# Fitting a minibinder to a PadR family regulator

The surface this binder covers spans helices, strands and a loop of a PadR family transcriptional regulator, and it mixes aromatic rings with charged side chains.

Target sequence: MLCVDTTQLLKGVLDLAVLAALRDEDGYGYDILRRLRAAGLQDVGDASVYGTLRRLFTGGFLNTYVVPSDEGPHRKYYALNAAGRAELDRNGKTWREFASTMNDLLGDRGIV

Starting binder, 89 residues: SSEAEEILKKLEEIYSDDGFSFEKILKENGVSKDELYNFVNDILKSAKPNADPLYKSYGKYSKEQIEKYFGSPEYFLDFLDIAHVFLAQ

Predicted structure:
Amino acid sequence: MLCVDTTQLLKGVLDLAVLAALRDEDGYGYDILRRLRAAGLQDVGDASVYGTLRRLFTGGFLNTYVVPSDEGPHRKYYALNAAGRAELDRNGKTWREFASTMNDLLGDRGIV
Amino acid sequence: SSEAEEILKKLEEIYSDDGFSFEKILKENGVSKDELYNFVNDILKSAKPNADPLYKSYGKYSKEQIEKYFGSPEYFLDFLDIAHVFLAQ
């Protein structure tokens, strides 16, 4: 069944999903994973999310910073920088166009 | 011990494209695999029943101690975060 190939579709959109998860609030890895799962991506793996964060940071779309807890230890937070926000907007537009094309091909427009 | 193995394996999987490898770090620093696992297991044991002791582990060690096992403080912070996810689930 083609449902097994959902993992490949997710690869194509995981960058966008992570950017979207950071739109309104910075987060550390566990927060971001929780946001994605709460949004309906329940099968997303932690390695995939951390790998995506690594890729987006290396690509210049994220800043990181360390926030100490009340008792001293730190958490590494991720934040969209200006380039990351621009990439979210661009990829969001690209995704919506792609999704519309795929829906047209599948005939999911209530026809028929 | 199996928790430590799983967590460290996840870290290597995430950063393999960067050339990250515990085997390489340990060889360069003259550290045995058993020493790494003892270090990690002590951290994980201190973290139960909650995550706060896990994050305090960052402050217990010098940069040199952390680099001995993890190569950099950033990889160690990533280890702590991944361990938190593992222990919280």

Binder helix 1 lies against the target helix running from Asp46 to Arg54, helix 4 meets the target loop around Pro73, and helix 6 covers target Tyr30 and Tyr50. All structures and outcomes here are computed predictions about the interface, not measurements. Each mutant carries an edit to the baseline, the best binder so far.

## 1. Y55W

Q: Binder Tyr55 rests on target Pro73 and Arg75. What does a larger ring do?

A: Predicted binding is about the same, so the baseline stays. Tryptophan touches the same residues, apparently finding no use for its extra surface.

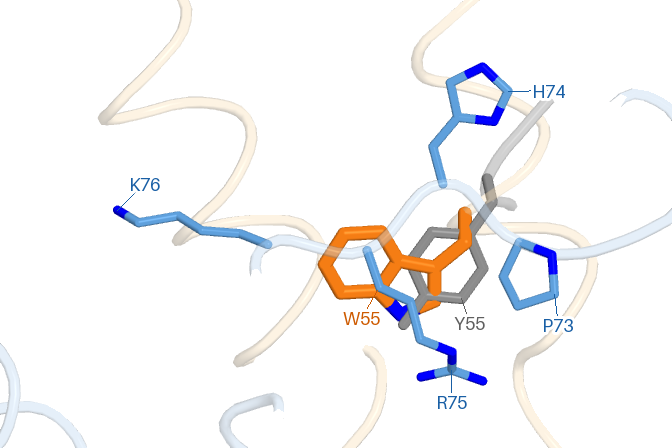
Y55W near target Pro73 and Arg75, with the old side chain gray, the new one orange and target residues blue. Only one of the repeated predictions is pictured each time, with dashes for its possible hydrogen bonds; the description keeps to bonds found in a majority of the models.

## 2. V85T

Q: Binder Val85 sits against target Tyr30, Leu33 and Asp46. What if one methyl group becomes a hydroxyl?

A: This mutant is predicted to bind far better and becomes the baseline. Thr85 contacts target Tyr30 and Tyr50 and hydrogen-bonds to the latter. Nearby, the backbone of binder Ala88 gains a hydrogen bond to target Tyr30, and binder Gln89 gains one to target Arg37. Threonine probably suits the site because it keeps valine's shape while offering a polar partner to a tyrosine.

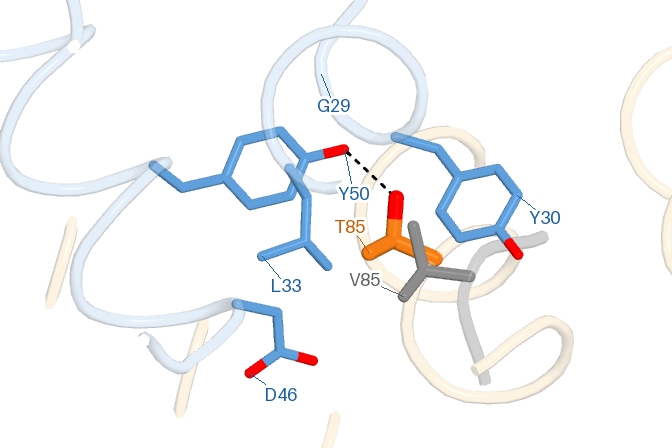
V85T among target Tyr30, Leu33, Asp46 and Tyr50.

## 3. D18Y

Q: Binder Asp18 forms a salt bridge with target Arg54. How does tyrosine compare?

A: The calculation disfavors it. The ring lies against target Arg54 and Thr58, but that seems a poor trade for the charge pair. Binder Asp81 also loses a hydrogen bond to target Tyr50.

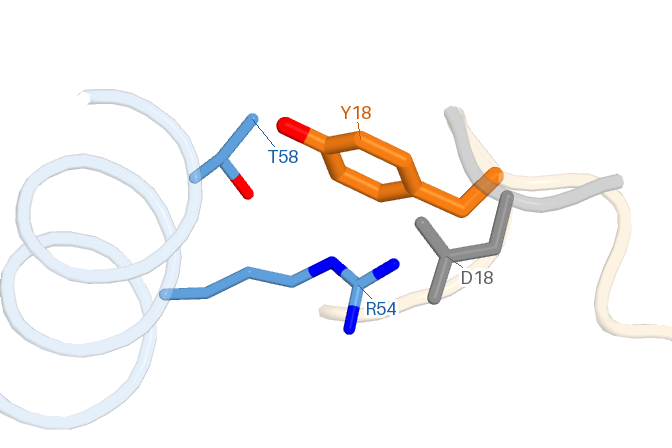
D18Y beside target Arg54 and Thr58.

## 4. Y58N

Q: Binder Tyr58 leans on target His74. What happens with a small amide there?

A: Binding is predicted to be worse. Asparagine hardly reaches the histidine, suggesting that the ring supplies useful contact. The hydrogen bond from binder Asp81 to target Tyr50 again disappears.

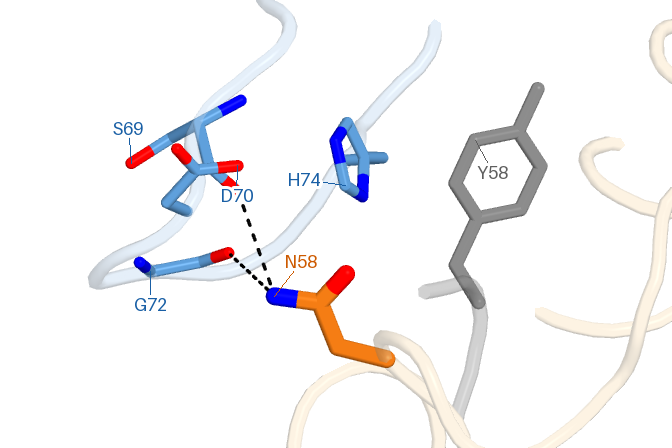
Y58N near target Gly72 and His74, with the old binder laid onto the new pose.

## 5. Y55W

Q: With V85T in place, binder Tyr55 touches target His74 as well as Pro73 and Arg75. How does tryptophan fare in this setting?

A: Here it is predicted to bind worse. It keeps those neighbors, but the backbone of binder Ala88 loses its bond to target Tyr30. The starting design lacks that bond, which may explain why the same edit is neutral there.

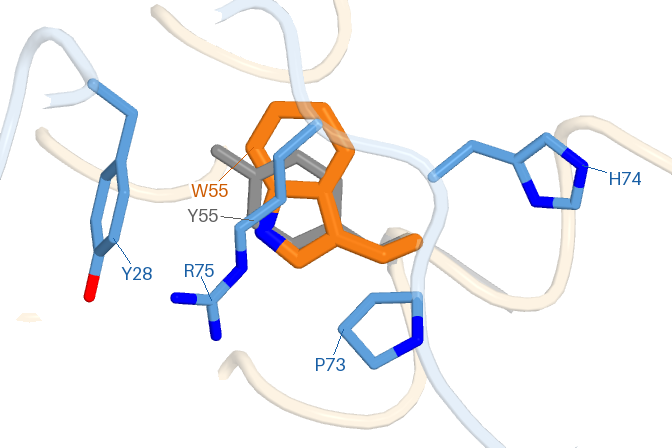
Y55W with target Tyr28, Pro73, His74 and Arg75.

## 6. F86I

Q: Binder Phe86 only grazes target Asp46. What does isoleucine change?

A: The mutant is disfavored by the calculation. Isoleucine is just as peripheral, so the interface contacts do not explain the result.

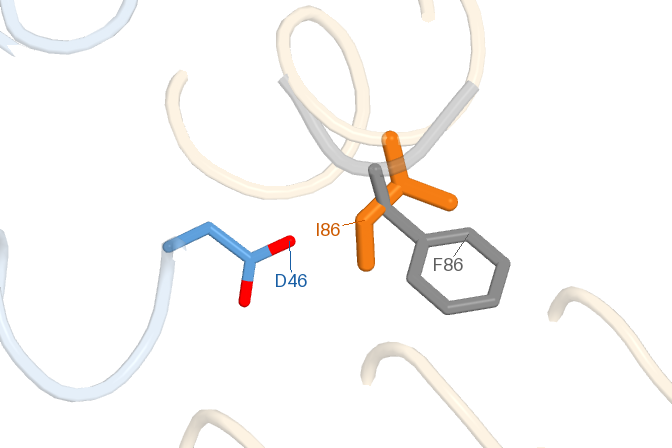
F86I near target Asp46.

## 7. T85E

Q: Binder Thr85 contacts target Tyr30 and hydrogen-bonds to Tyr50. What about a longer, charged side chain?

A: Glutamate is predicted to bind worse. It stays on target Tyr30 and forms a salt bridge with Arg34, but the binder shifts, and its Asp81 loses packing and a backbone hydrogen bond with target Tyr50. The new charge pair seems not to repay the disturbed fit.

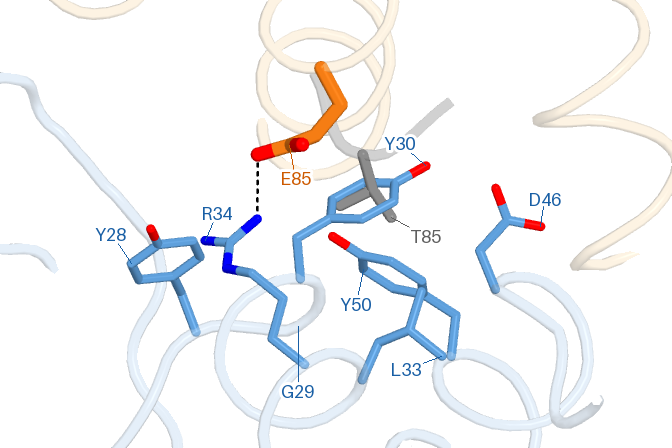
T85E among target Tyr30, Arg34 and Tyr50.

## 8. I14W

Q: Binder Ile14 nestles against target Tyr50 and Arg54. What does a broad aromatic side chain do here?

A: The calculation strongly disfavors it and cannot place the binder reliably. Tryptophan may be too bulky for the space, though there are no dependable contacts to confirm this.

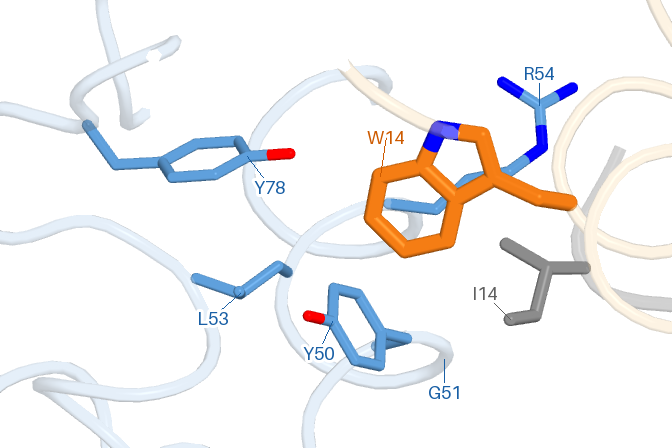
I14W with target Tyr50, Gly51 and Arg54.

## 9. H84Y

Q: Binder His84 lies on target Tyr30. What comes of exchanging one ring for another?

A: Predicted binding is essentially unchanged, and the baseline keeps histidine. Tyrosine makes the same contact, so either ring seems adequate.

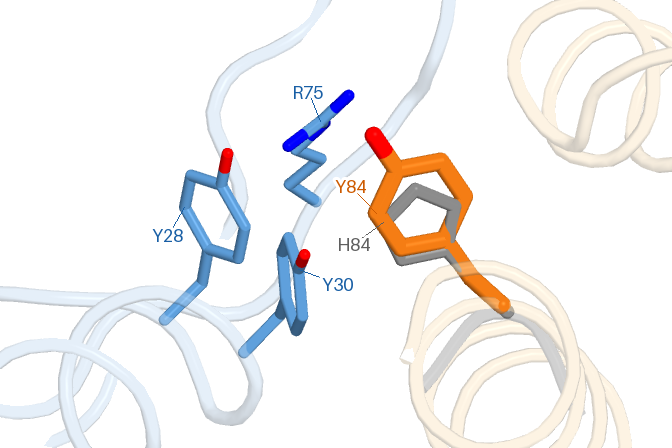
H84Y near target Tyr28, Tyr30 and Arg75.

## 10. Y15V

Q: Binder Tyr15 rests against target Arg54. How does compact, nonpolar valine compare?

A: It is predicted to bind far worse, with no trustworthy placement of the binder. Aromatic rings often pair well with arginine's flat charged group, and valine probably lacks the necessary reach and surface.

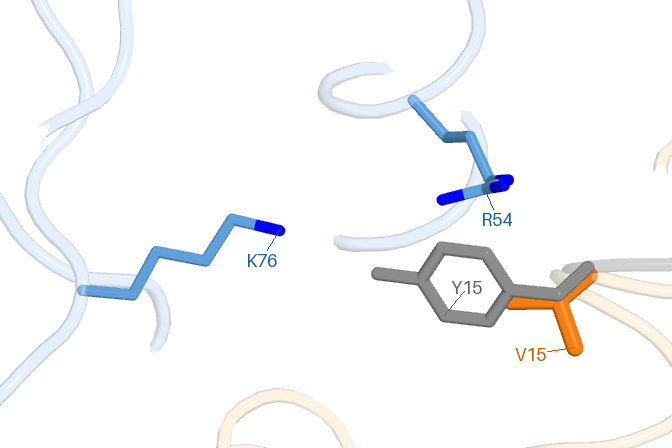
Y15V with target Arg54 and Lys76.

## 11. Y58R

Q: Binder Tyr58 contacts target His74. What if long, flexible arginine takes its place?

A: The calculation disfavors this mutant. Arginine does reach the histidine, but binder Leu77 loses contact with target Val66. Taken with Y58N, this suggests that the ring's shape matters as well as its reach.

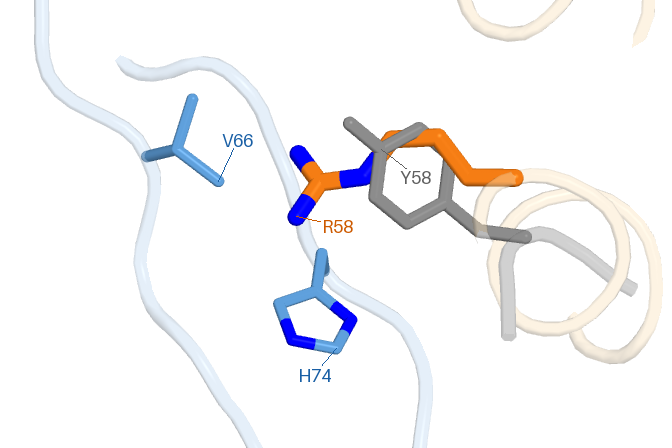
Y58R beside target Val66 and His74.

## 12. Y15S

Q: Binder Tyr15, against target Arg54, has both a ring and a hydroxyl. What happens with serine, which has just the hydroxyl?

A: Predicted binding is far worse, and the binder's position becomes uncertain. A hydroxyl so close to the backbone apparently cannot stand in for tyrosine.

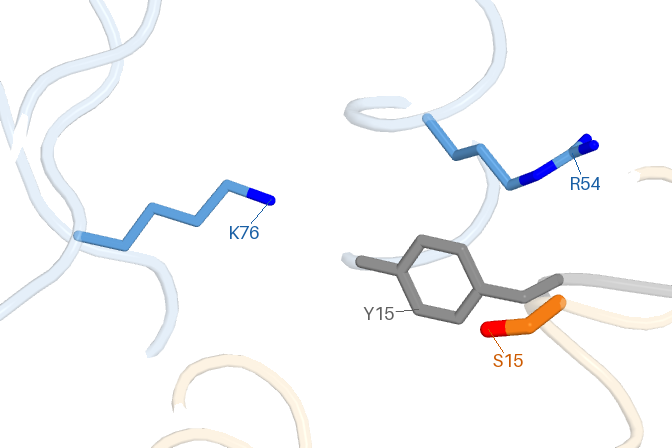
Y15S with target Arg54 and Lys76.

## 13. Q89S

Q: Gln89, at the binder's C-terminus, hydrogen-bonds to target Arg37 and Asp46. What does a smaller polar residue do?

A: Serine is strongly disfavored by the calculation. It makes no consistent contact with the target, and binder Ala88 loses its backbone bond to target Tyr30. Glutamine likely fastens this whole end of the binder.

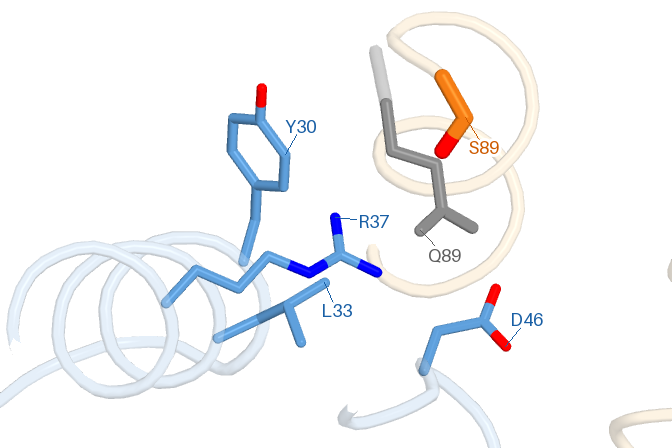
Q89S near target Tyr30, Arg37 and Asp46.

## 14. D81N

Q: Binder Asp81 lies against target Tyr50 and hydrogen-bonds to it through both side chain and backbone. What if the acid becomes an amide?

A: The calculation favors the edit, which joins V85T in the baseline. Asn81 keeps the backbone bond, while its side chain now bonds to the backbone of target Lys76. Binder Lys56 also gains contact with target Gly72. The likely reason is that asparagine can donate a hydrogen bond to a backbone carbonyl, which charged aspartate cannot.

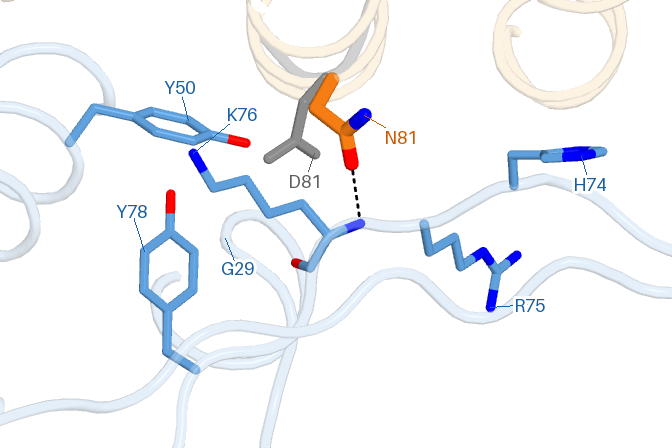
D81N among target Tyr50, His74 and Lys76.

## 15. Q89N

Q: Binder Gln89 now touches target Leu33 while bonding to Arg37 and Asp46. How does the same amide fare one carbon shorter?

A: This mutant is predicted to bind worse. Asn89 retains only the bond to target Arg37, and binder Ala88 again loses its bond to target Tyr30. Glutamine's length appears necessary to bridge both charged partners.

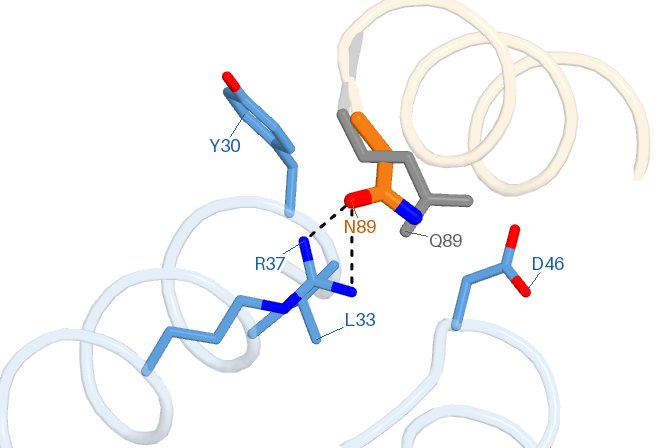
Q89N near target Leu33, Arg37 and Asp46.

## 16. Y15D

Q: Binder Tyr15 sits against positively charged target Arg54. What does a negative charge do there?

A: The mutant is predicted to bind far worse, and no reliable arrangement emerges. Opposite charge alone seems unable to replace the ring.

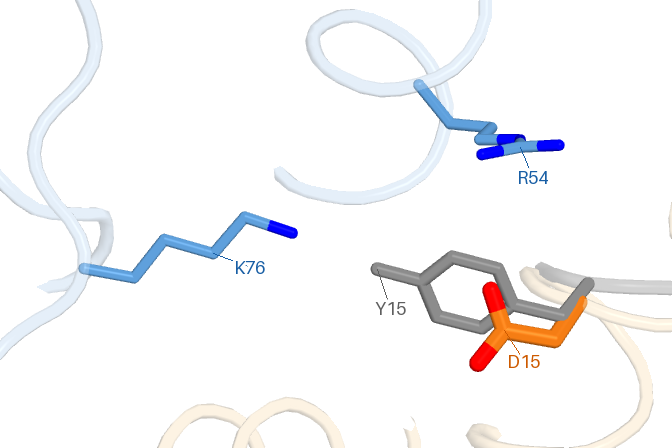
Y15D with target Arg54 and Lys76.

## 17. Y15F

Q: What if binder Tyr15, on target Arg54, keeps its ring and sheds its hydroxyl?

A: Phenylalanine is disfavored by the calculation, though less than valine, serine or aspartate. The binder sits differently, with the ring against target Asp46, Ala47 and Tyr50. The ring may be what sustains a defined complex, with the hydroxyl helping to set its orientation.

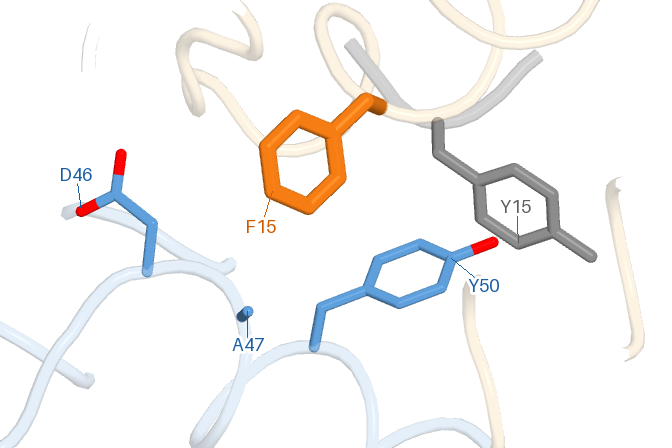
Y15F near target Asp46, Ala47 and Tyr50, with the old binder laid onto the new pose.

## 18. K56Y

Q: Binder Lys56 touches Gly72 in the target loop. How does tyrosine compare?

A: It is predicted to bind better and is carried forward. Tyr56 spreads across target Glu71, Gly72 and Pro73. A flat ring probably fits the exposed glycine backbone and neighboring proline better than a flexible lysine does.

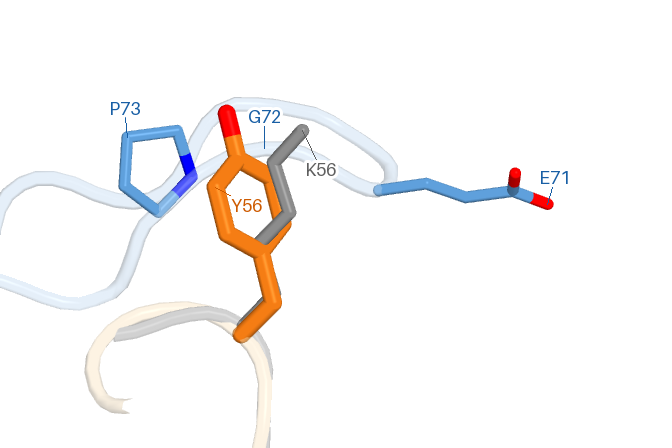
K56Y beside target Glu71, Gly72 and Pro73.

## What this target wants

The best design overall is K56Y/D81N/V85T. It is predicted to bind far better than the start, and its interface is modelled with confidence.

Final sequence: SSEAEEILKKLEEIYSDDGFSFEKILKENGVSKDELYNFVNDILKSAKPNADPLYYSYGKYSKEQIEKYFGSPEYFLDFLNIAHTFLAQ

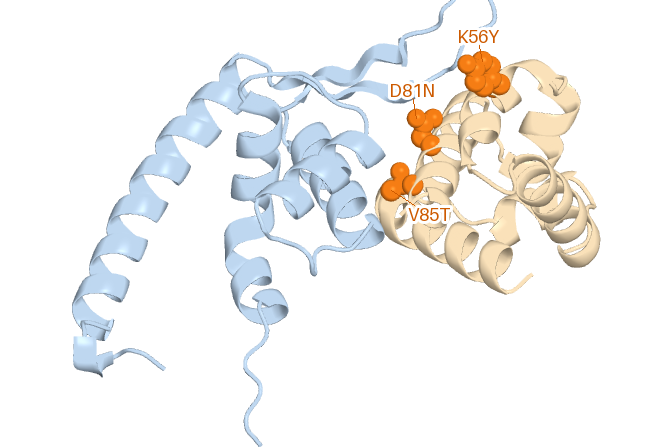
The final complex, with the target pale blue, the binder pale orange and side chains changed from the start shown as orange spheres.

Along binder helix 6 and its tail, the predictions favor neutral polar side chains of well-matched length. Thr85 bonds to target Tyr50 and the backbone of Tyr30, Asn81 to the target backbone at His74 and Lys76, and Gln89 to target Arg37 and Asp46. Binder position 84 accepts histidine or tyrosine.

Against the target loop, they favor tyrosines at binder positions 55, 56 and 58. Around target Arg54, they favor the binder's Ile14 and Tyr15 for packing and Asp18 for a salt bridge. Binder Lys10 and Asp78 also pair with target Asp46 and Lys76, respectively, though no mutant tests them.

The predictions argue most strongly against removing the ring at binder position 15, putting tryptophan at 14 or shortening 89 to serine. They also disfavor acids at 81 and 85, tyrosine in place of the acid at 18, and isoleucine at 86.